Editing a minibinder against a PadR family regulator

Our target is a PadR family transcriptional regulator from Gemmatimonadota, possibly a single domain of it: MGRREYLGEFEQVVLLALARLRGPAYGAEIHKEILERTGRDVSIPAVYVTLKRMERKGLVASEIADRPAGGHATRNYRILPVGQHALSQSRALLERLWDGLGLEGA

We start from this 94-residue minibinder: SNMTPKEKIKLIKKFLKKLEKLMKEDDVKGMQDLMYEVVNLLGWADEVAELMLEANKVGKQGDKKASIKAQHKLMKALKKDLKRQLKEAEKAAQ

The predicted pose of the binder on its target:
């Protein structure tokens, strides 16, 4: 307890967006997924910094995509099993906090 | 991740040359574009990451002089990090 850091809110958002893309994805694609799914226009630098931190924690891994002649090279991220587990734990925690609350929309 | 040490040396030297030119010209857009090339192709230090966030925040405020200053600070940290990576790649190549 306390040895493993709990996922921050934005870490959850980025990791969920990556999981929804179902494959290697680079920061701009992840940013676009967040925007389209949530309406949150987060900064692209924040996405890249968050991905860097999550890679250090072992939640994701990255590889540089092959560079076509004259084309763009990208660093593509994929979620790792530890990252998938951390998402499941975060969801379960939130579900326990929501349980029995009975909040209704306007 | 499939880049040989020799390819990495060549890339880093190219980035260092580009960085020097962009700073000399106070080319804010060019310095931003270089940073994105680096994050997609190389590793990058925590200090660079922190300054990337700061430069983005300052850039949103629309003050050109402050934007140039923030980008210069970022580029100086990036230069230091690229020189460190260059030495490591040179050792790996022999």
């Amino acid at each position: 307890m306390g040895r493993r850091e709990y996922l921050g809110e934005f870490e959850q958002v980025v990791l969920l967006a990556l999981a929804r893309l179902r494959g290697p994805a680079y920061g701009a694609e992840i940013h676009k997924e967040i925007l389209e799914r949530t309406g949150r226009d987060v900064s692209i630098p924040a996405v890249y910094v968050t991905l860097k931190r999550m890679e250090r924690k072992g939640l994701v891994a990255s590889e540089i995509a092959d560079r076509p002649a004259g084309g763009h090279a990208t660093r593509n991220y994929r979620i790792l099993p530890v990252g998938q587990h951390a998402l499941s734990q975060s969801r379960a925690l939130l579900e326990r906090l929501w349980d029995g609350l009975g909040l209704e929309g306007a | 991740s499939n880049m040989t040490p020799k390819e990495k040396i060549k890339l880093i030297k190219k980035f260092l040359k580009k960085l020097e030119k962009l700073m000399k010209e106070d080319d804010v857009k060019g310095m931003q574009d270089l940073m994105y090339e680096v994050v997609n192709l190389l590793g990058w230090a925590d200090e660079v990451a922190e300054l990337m966030l700061e430069a983005n925040k300052v850039g949103k405020q629309g003050d050109k002089k402050a934007s140039i200053k923030a980008q210069h600070k970022l580029m100086k940290a990036l230069k230091k990090d690229l020189k460190r990576q260059l030495k490591e790649a040179e050792k790996a190549a022999q």

The site on the target has a helical stretch running from I44 to R56, with P45, A46, Y48 and V49 followed by the positively charged K52 and R53. Nearby are strand residues I64, T74 and R75, and loop residues S43 and A73. The binder faces this surface with its second and third helices and the loop between them. However believable they look, all the structures and binding effects here are computed, never measured.

We begin with D46→Y + N56→L, both in the binder's third helix, and the predicted effect is strongly negative. D46 forms salt bridges with the target's K52 and R56, while N56 rests against its P45. The edited binder has no reliable pose, so we cannot inspect its contacts. Losing an acid beside those positive charges is a plausible cause, but either edit could be responsible. The starting design remains the running best.

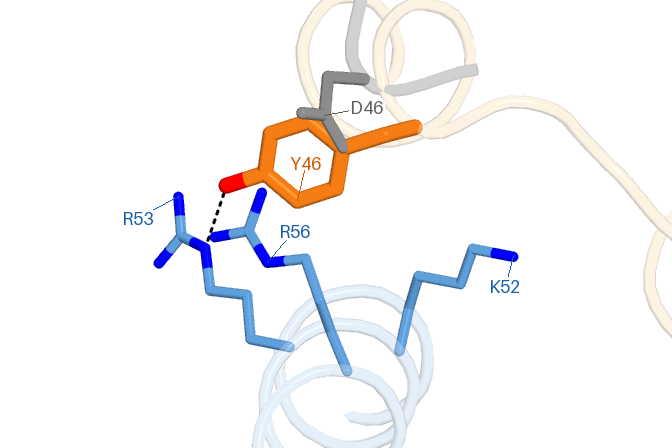
D46→Y with the target's K52, R53 and R56, showing the old side chain in gray, the new one in orange and target residues in blue. Only one of the repeated predictions is pictured each time, with dashes for its possible hydrogen bonds; the text goes by what most predictions agree on, which may be fewer bonds.

Round two tries A49→D, and the predicted effect is positive. This alanine in the third helix lies against the target's V49 and K52. Aspartate keeps the V49 contact and forms salt bridges with K52 and R53. Those charge pairs apparently outweigh two losses elsewhere: the hydrogen bond from binder N40 to target Y48, and the contact of binder L41 with target A73. We carry D49 forward.

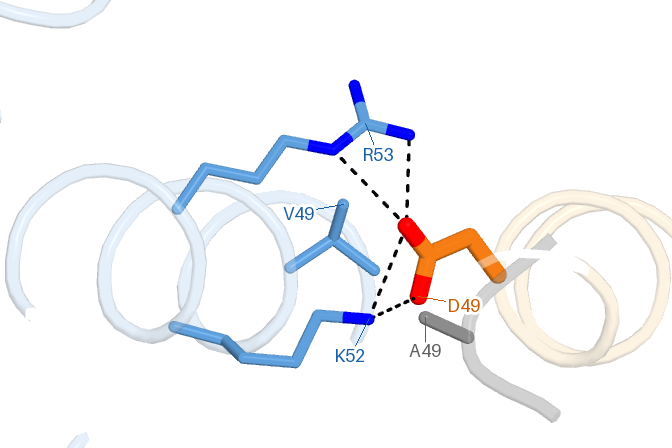
A49→D beside the target's V49, K52 and R53.

For G43→N + Q71→Y, the predicted effect is positive. Neither original residue has a lasting target contact. N43, in the connecting loop, only brushes the target's R75, and Y71, in the fourth helix, stays out of the interface. Meanwhile the binder's N40 regains its hydrogen bond to target Y48 and packs against the ring. The benefit may be indirect, and we cannot assign it to either edit. Both join the running best.

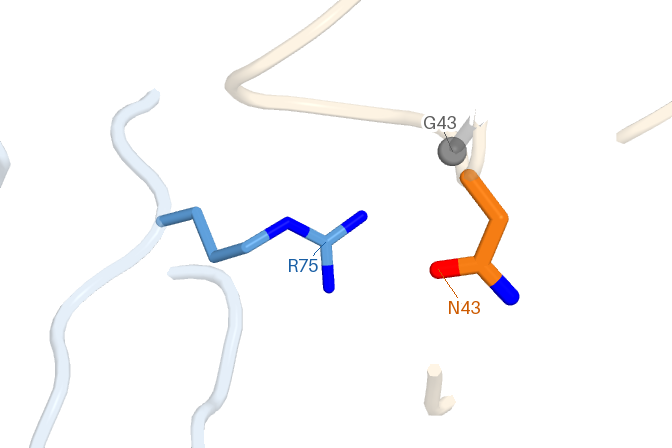
G43→N near the target's R75.

Next comes Y36→L + L53→Y, with a negative predicted effect. Y36, in the binder's second helix, covers the target's I44, P45 and Y48, whereas leucine scarcely reaches I44. In the third helix, Y53 keeps leucine's contacts with target P45 and A46 and adds V49. The binder also loses hydrogen bonds from N40 to the R75 backbone and from N56 to S43. Reduced coverage at position 36 is a reasonable suspect. We keep neither edit.

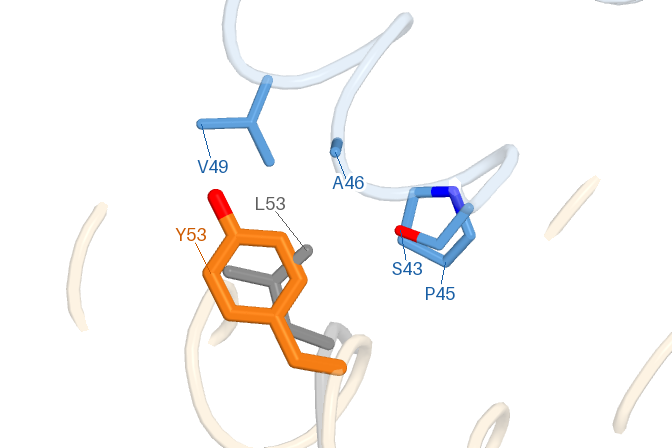
L53→Y with the target's S43, P45, A46 and V49.

The predicted effect of M35→Y + K60→R is strongly negative. Position 35, in the second helix, only grazes the target with either side chain. At position 60, in the third helix, arginine turns a faint contact into a salt bridge and a backbone hydrogen bond with target D41. But the binder's D49 loses its bridge to R53, and W44 comes off Y48. An attractive bond at the edge may have come at the expense of the centre, and the pair is dropped.

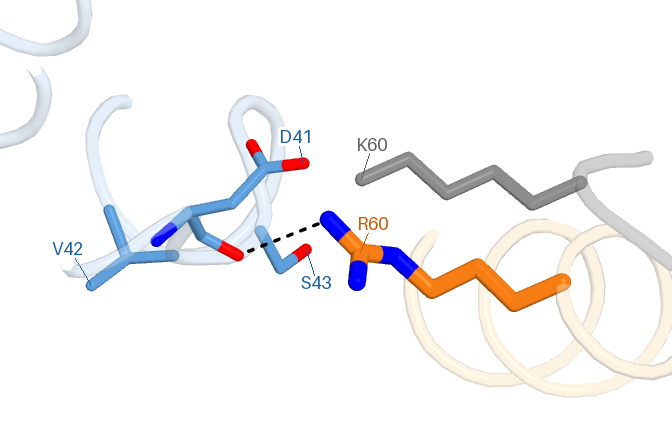
K60→R alongside the target's D41, V42 and S43.

Round six makes the single edit K76→D, and the predicted effect is neutral. This position in the binder's fourth helix has no persistent target contact before or after, which probably explains why reversing its charge matters so little. The running best keeps its lysine.

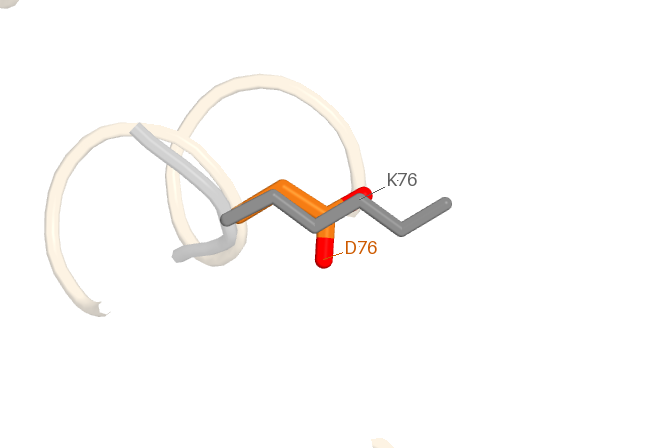
K76→D, with no target residue close enough to be drawn.

With L41→Q + W44→V, the predicted effect is negative. At the end of the second helix, position 41 trades a contact with target I64 for one with A73. In the loop, W44 lies against the target's Y48 and K52, and valine keeps only the backbone hydrogen bond to K52. The binder's Y36 also leaves Y48, and D49 loses its bridge to R53. Less cover over the target's tyrosine may contribute to the decline. We leave both edits behind.

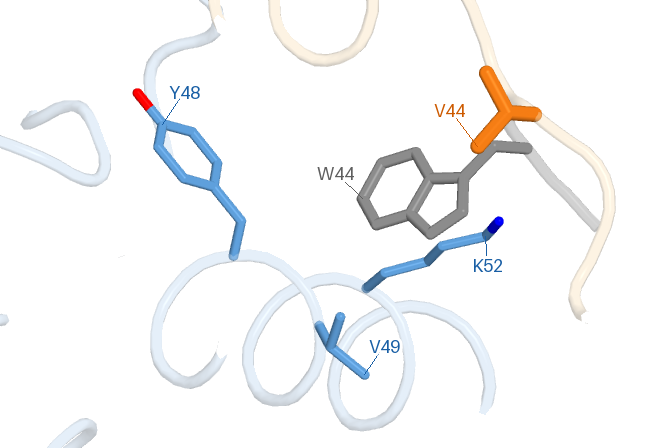
W44→V beside the target's Y48, V49 and K52.

Now we try M52→Q on its own, and the predicted effect is strongly negative. Both side chains reach from the third helix to the target's P45, but glutamine brings a polar amide to a nonpolar ring. Further away, the binder's N40 loses its contacts with Y48 and a backbone hydrogen bond to R75. I would infer that position 52 needs a hydrophobic side chain, since merely touching the proline is not enough. Methionine stays.

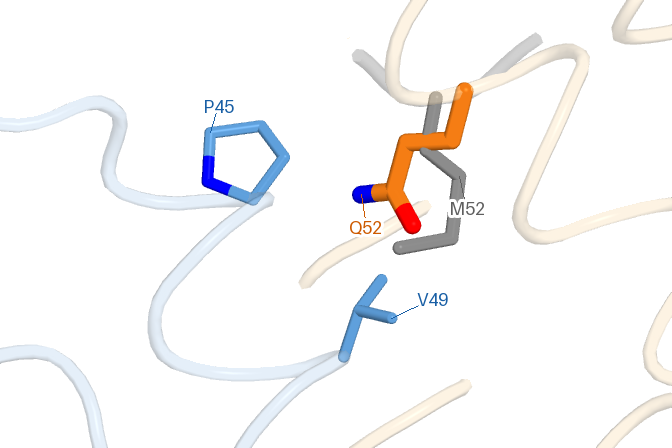
M52→Q with the target's P45 and V49.

For W44→L + M52→W, the predicted effect is essentially nil. Leucine keeps the loop's backbone hydrogen bond to target K52 but gives up tryptophan's packing on Y48 and K52. The new W52 spans both P45 and Y48, while the binder's N40 lets go of Y48. One aromatic ring may be compensating for the removal of another, though the pair cannot prove it. The running best is unchanged.

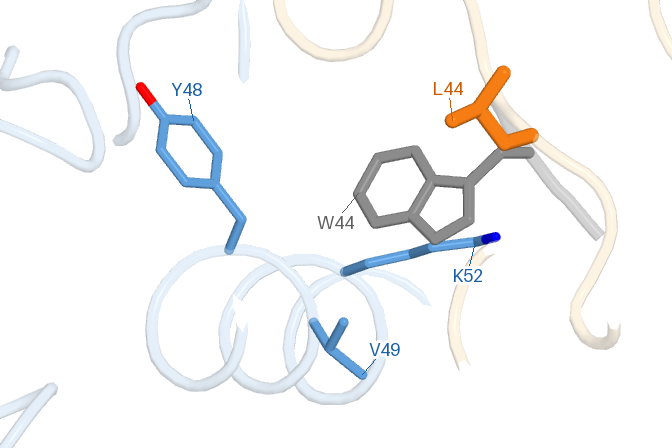
W44→L next to the target's Y48, V49 and K52.

Round ten brings N40→M + M52→P, and a strongly negative predicted effect. N40, in the second helix, hydrogen bonds to the target's Y48 and to the backbone of R75, and packs against T74. Methionine makes only glancing contacts there. P52 hardly reaches target P45, and proline, lacking a backbone NH, is also liable to distort the third helix. Either edit could do harm, and both are discarded.

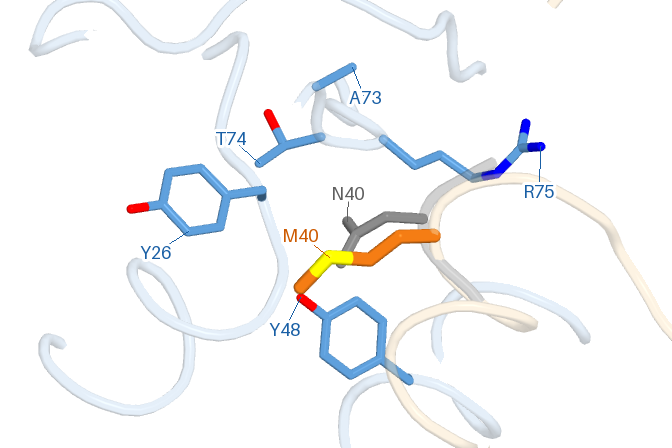
N40→M among the target's Y48, A73, T74 and R75.

When we make N40→F + D49→F, the predicted effect is strongly negative. Phenylalanine can supply neither the side-chain hydrogen bonds of N40 nor the salt bridges from D49 to target K52 and R53. No dependable pose emerges, so the explanation remains a chemical inference: bulky, nonpolar rings probably suit these polar partners poorly. We retain N40 and D49.

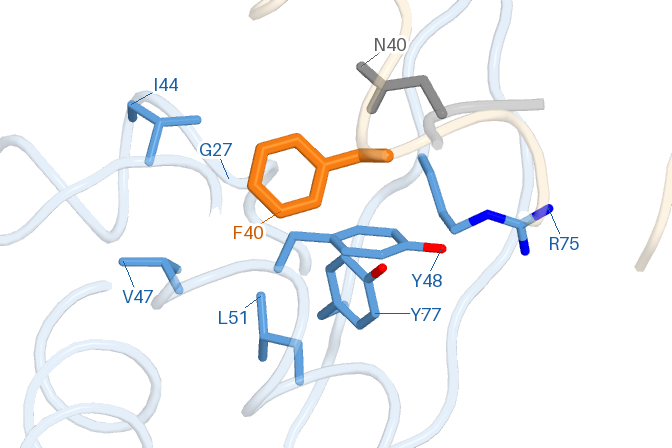
N40→F with surrounding target residues, including I44, Y48, R75 and Y77.

L41→I + D49→Q has a strongly negative predicted effect. Position 41 shifts from target I64 to A73 and gains a backbone hydrogen bond to R75, while the binder's V39 and N40 each lose a bond to that arginine. Q49 still touches target V49 but, being uncharged, forms no salt bridge with K52 or R53. That fits the value of aspartate seen in round two, although the isoleucine may share the blame. Neither is kept.

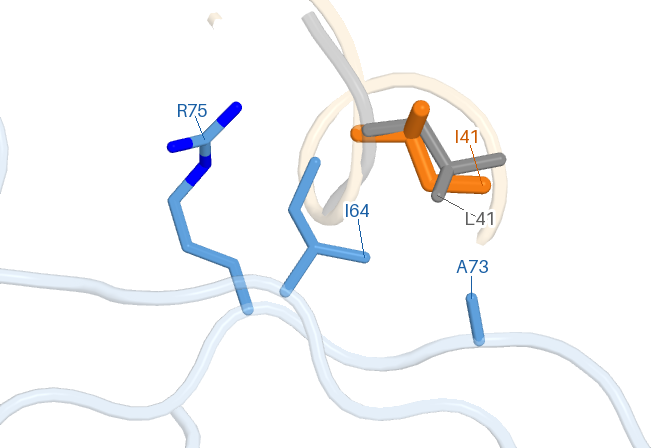
L41→I near the target's I64, A73 and R75.

We turn to W44→D + K60→N, whose predicted effect is strongly negative. D44 retains the backbone hydrogen bond to target K52, but loses the packing on Y48 and K52 and gains no salt bridge. N60 gives up what was only a faint contact. The binder's V39 and L42 also lose their bonds to R75, and D49 its bridge to R53. An acid near a lysine does not automatically help, and here it seems a poor substitute for a broad nonpolar surface. The running best stands.

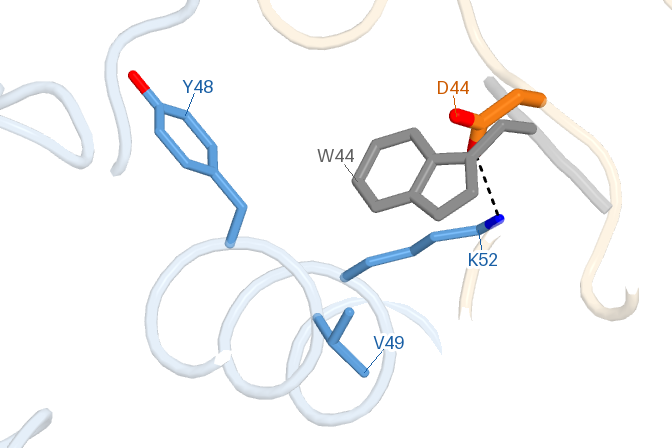
W44→D with the target's Y48, V49 and K52.

The predicted effect is negative for M3→W + L53→S. Near the binder's N terminus, tryptophan makes firmer contact with target I64 than methionine does. Serine, however, is too short to reproduce leucine's packing on P45 and A46, and the binder's N56 loses its hydrogen bond to S43. The loss on the target's helix probably outweighs the peripheral gain, and we set both edits aside.

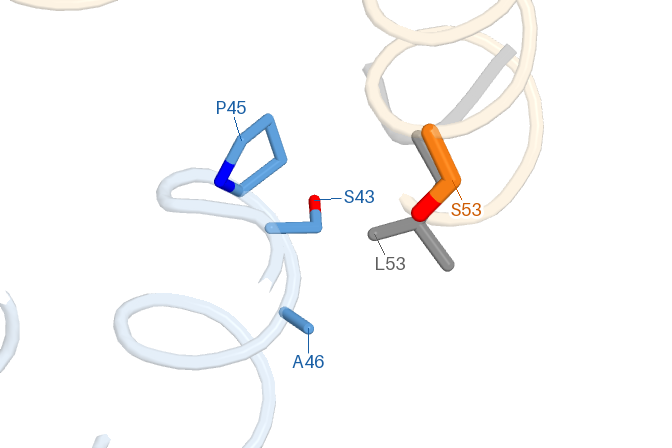
L53→S beside the target's S43, P45 and A46.

Round fifteen is D49→E + L53→K, and its predicted effect is strongly negative. The longer glutamate still pairs with target K52 but no longer with R53. The binder's K53 leaves P45 and A46, touches V49, and puts a positive charge close to the target's R53. That arginine has thus lost a partner and gained a likely repulsion. Bonds from binder V39 and L42 to R75 disappear too. We stay with D49 and L53.

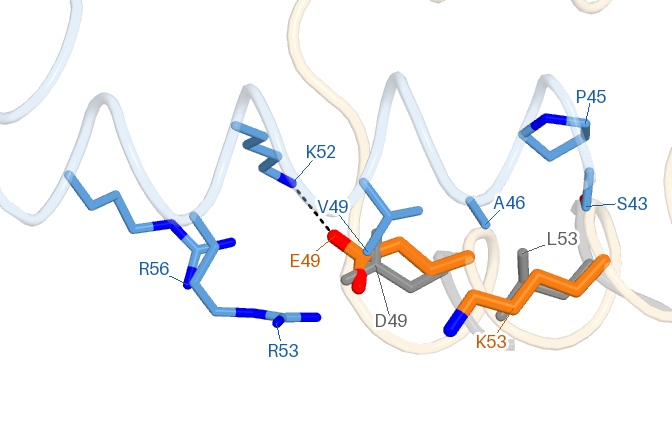
D49→E + L53→K facing target residues that include P45, V49, K52 and R53.

For D46→Q + L53→E, we get a strongly negative predicted effect. Q46 merely rests against target R56, without the salt bridges of aspartate. E53 does pair with target R53, but leaves P45. The binder's W44 and D49 also switch their polar contacts from K52 to R56, suggesting that it has slipped along the target's helix. The new bonds apparently cannot replace the original arrangement, so the pair is rejected.

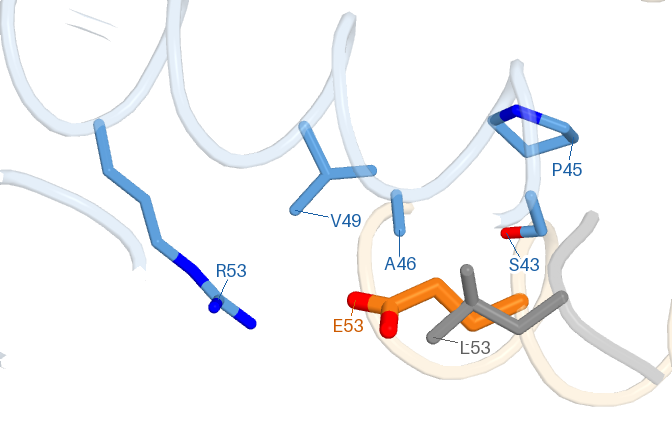
L53→E with the target's P45, A46, V49 and R53.

With M52→W + N56→D, the predicted effect is positive. Tryptophan extends position 52 from target P45 across Y48 and V49, while the binder's N40 releases Y48 and Y36 releases P45. D56 keeps asparagine's hydrogen bond to S43 and its contact with P45. Wider hydrophobic coverage is an appealing explanation, and would fit the possible compensation in round nine, but neither edit is tested alone. Both enter the running best.

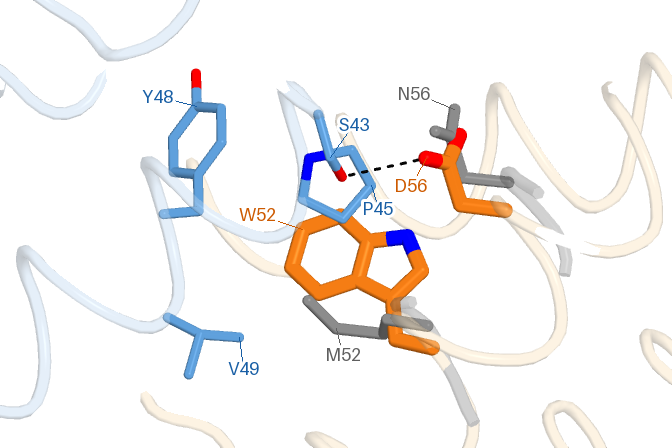
M52→W + N56→D against the target's S43, P45, Y48 and V49.

N43→D + L53→W gives a negative predicted effect. D43 only skims the target's K52 and R75, forming no salt bridge. Despite its size, W53 scarcely meets P45 and loses A46. Nearby binder residues suffer as well: W52 loses V49, D56 its hydrogen bond to S43, and E50 its salt bridge to R53. A second tryptophan may simply crowd this part of the helix. We keep N43 and L53.

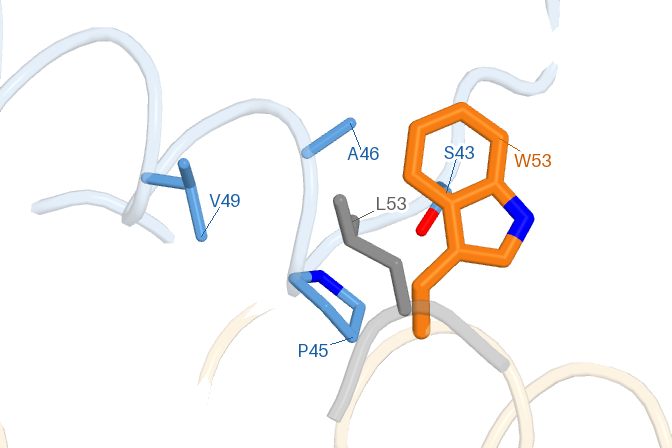
L53→W near the target's S43, P45, A46 and V49.

The best design overall comes from round seventeen and carries G43→N + A49→D + M52→W + N56→D + Q71→Y. Its interface is modelled with confidence, and the combined predicted effect relative to the start is strongly positive.

Here is its sequence: SNMTPKEKIKLIKKFLKKLEKLMKEDDVKGMQDLMYEVVNLLNWADEVDELWLEADKVGKQGDKKASIKAYHKLMKALKKDLKRQLKEAEKAAQ

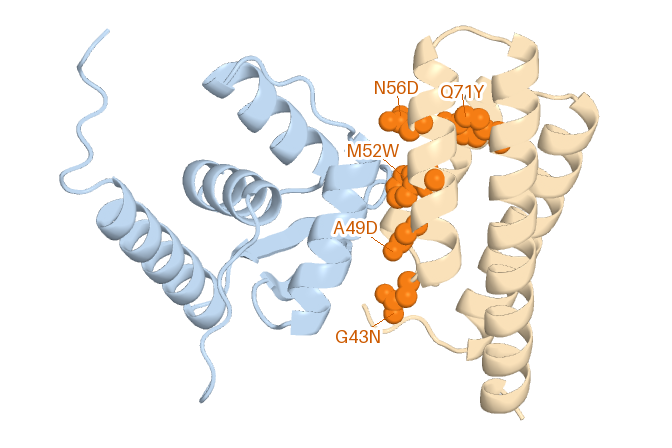
The whole final complex, with the target in pale blue, the binder in pale orange and the side chains that differ from the start as orange spheres.

So what does this target want from a binder? Over its nonpolar patch at I44, P45, A46, Y48 and V49, the predictions favor well-fitted hydrophobic side chains: the binder's Y36, V39, W44, W52 and L53. Position 52 accommodates methionine or tryptophan. At position 53, leucine is preferred to every smaller, larger or charged replacement tried, though each came with a second edit.

Facing the target's K52, R53 and R56, the predictions favor acids on the binder's third helix: D46 and D49, supported by E50. Aspartate at 49 has the clearest evidence, as a gain made by a single edit. They also favor a compact polar residue at binder position 56 for target S43, and asparagine at 40 for the R75 backbone, with the main chain at binder positions 39 and 42 helping to hold that arginine.

The changes to avoid, on these predictions, are neutralizing the acids at 46 and 49, putting polar residues at 44, 52 or 53, placing proline in the third helix, and bringing a positive charge close to the target's R53. An added contact at the rim is unlikely to pay if the central packing and charge pairs are lost with it.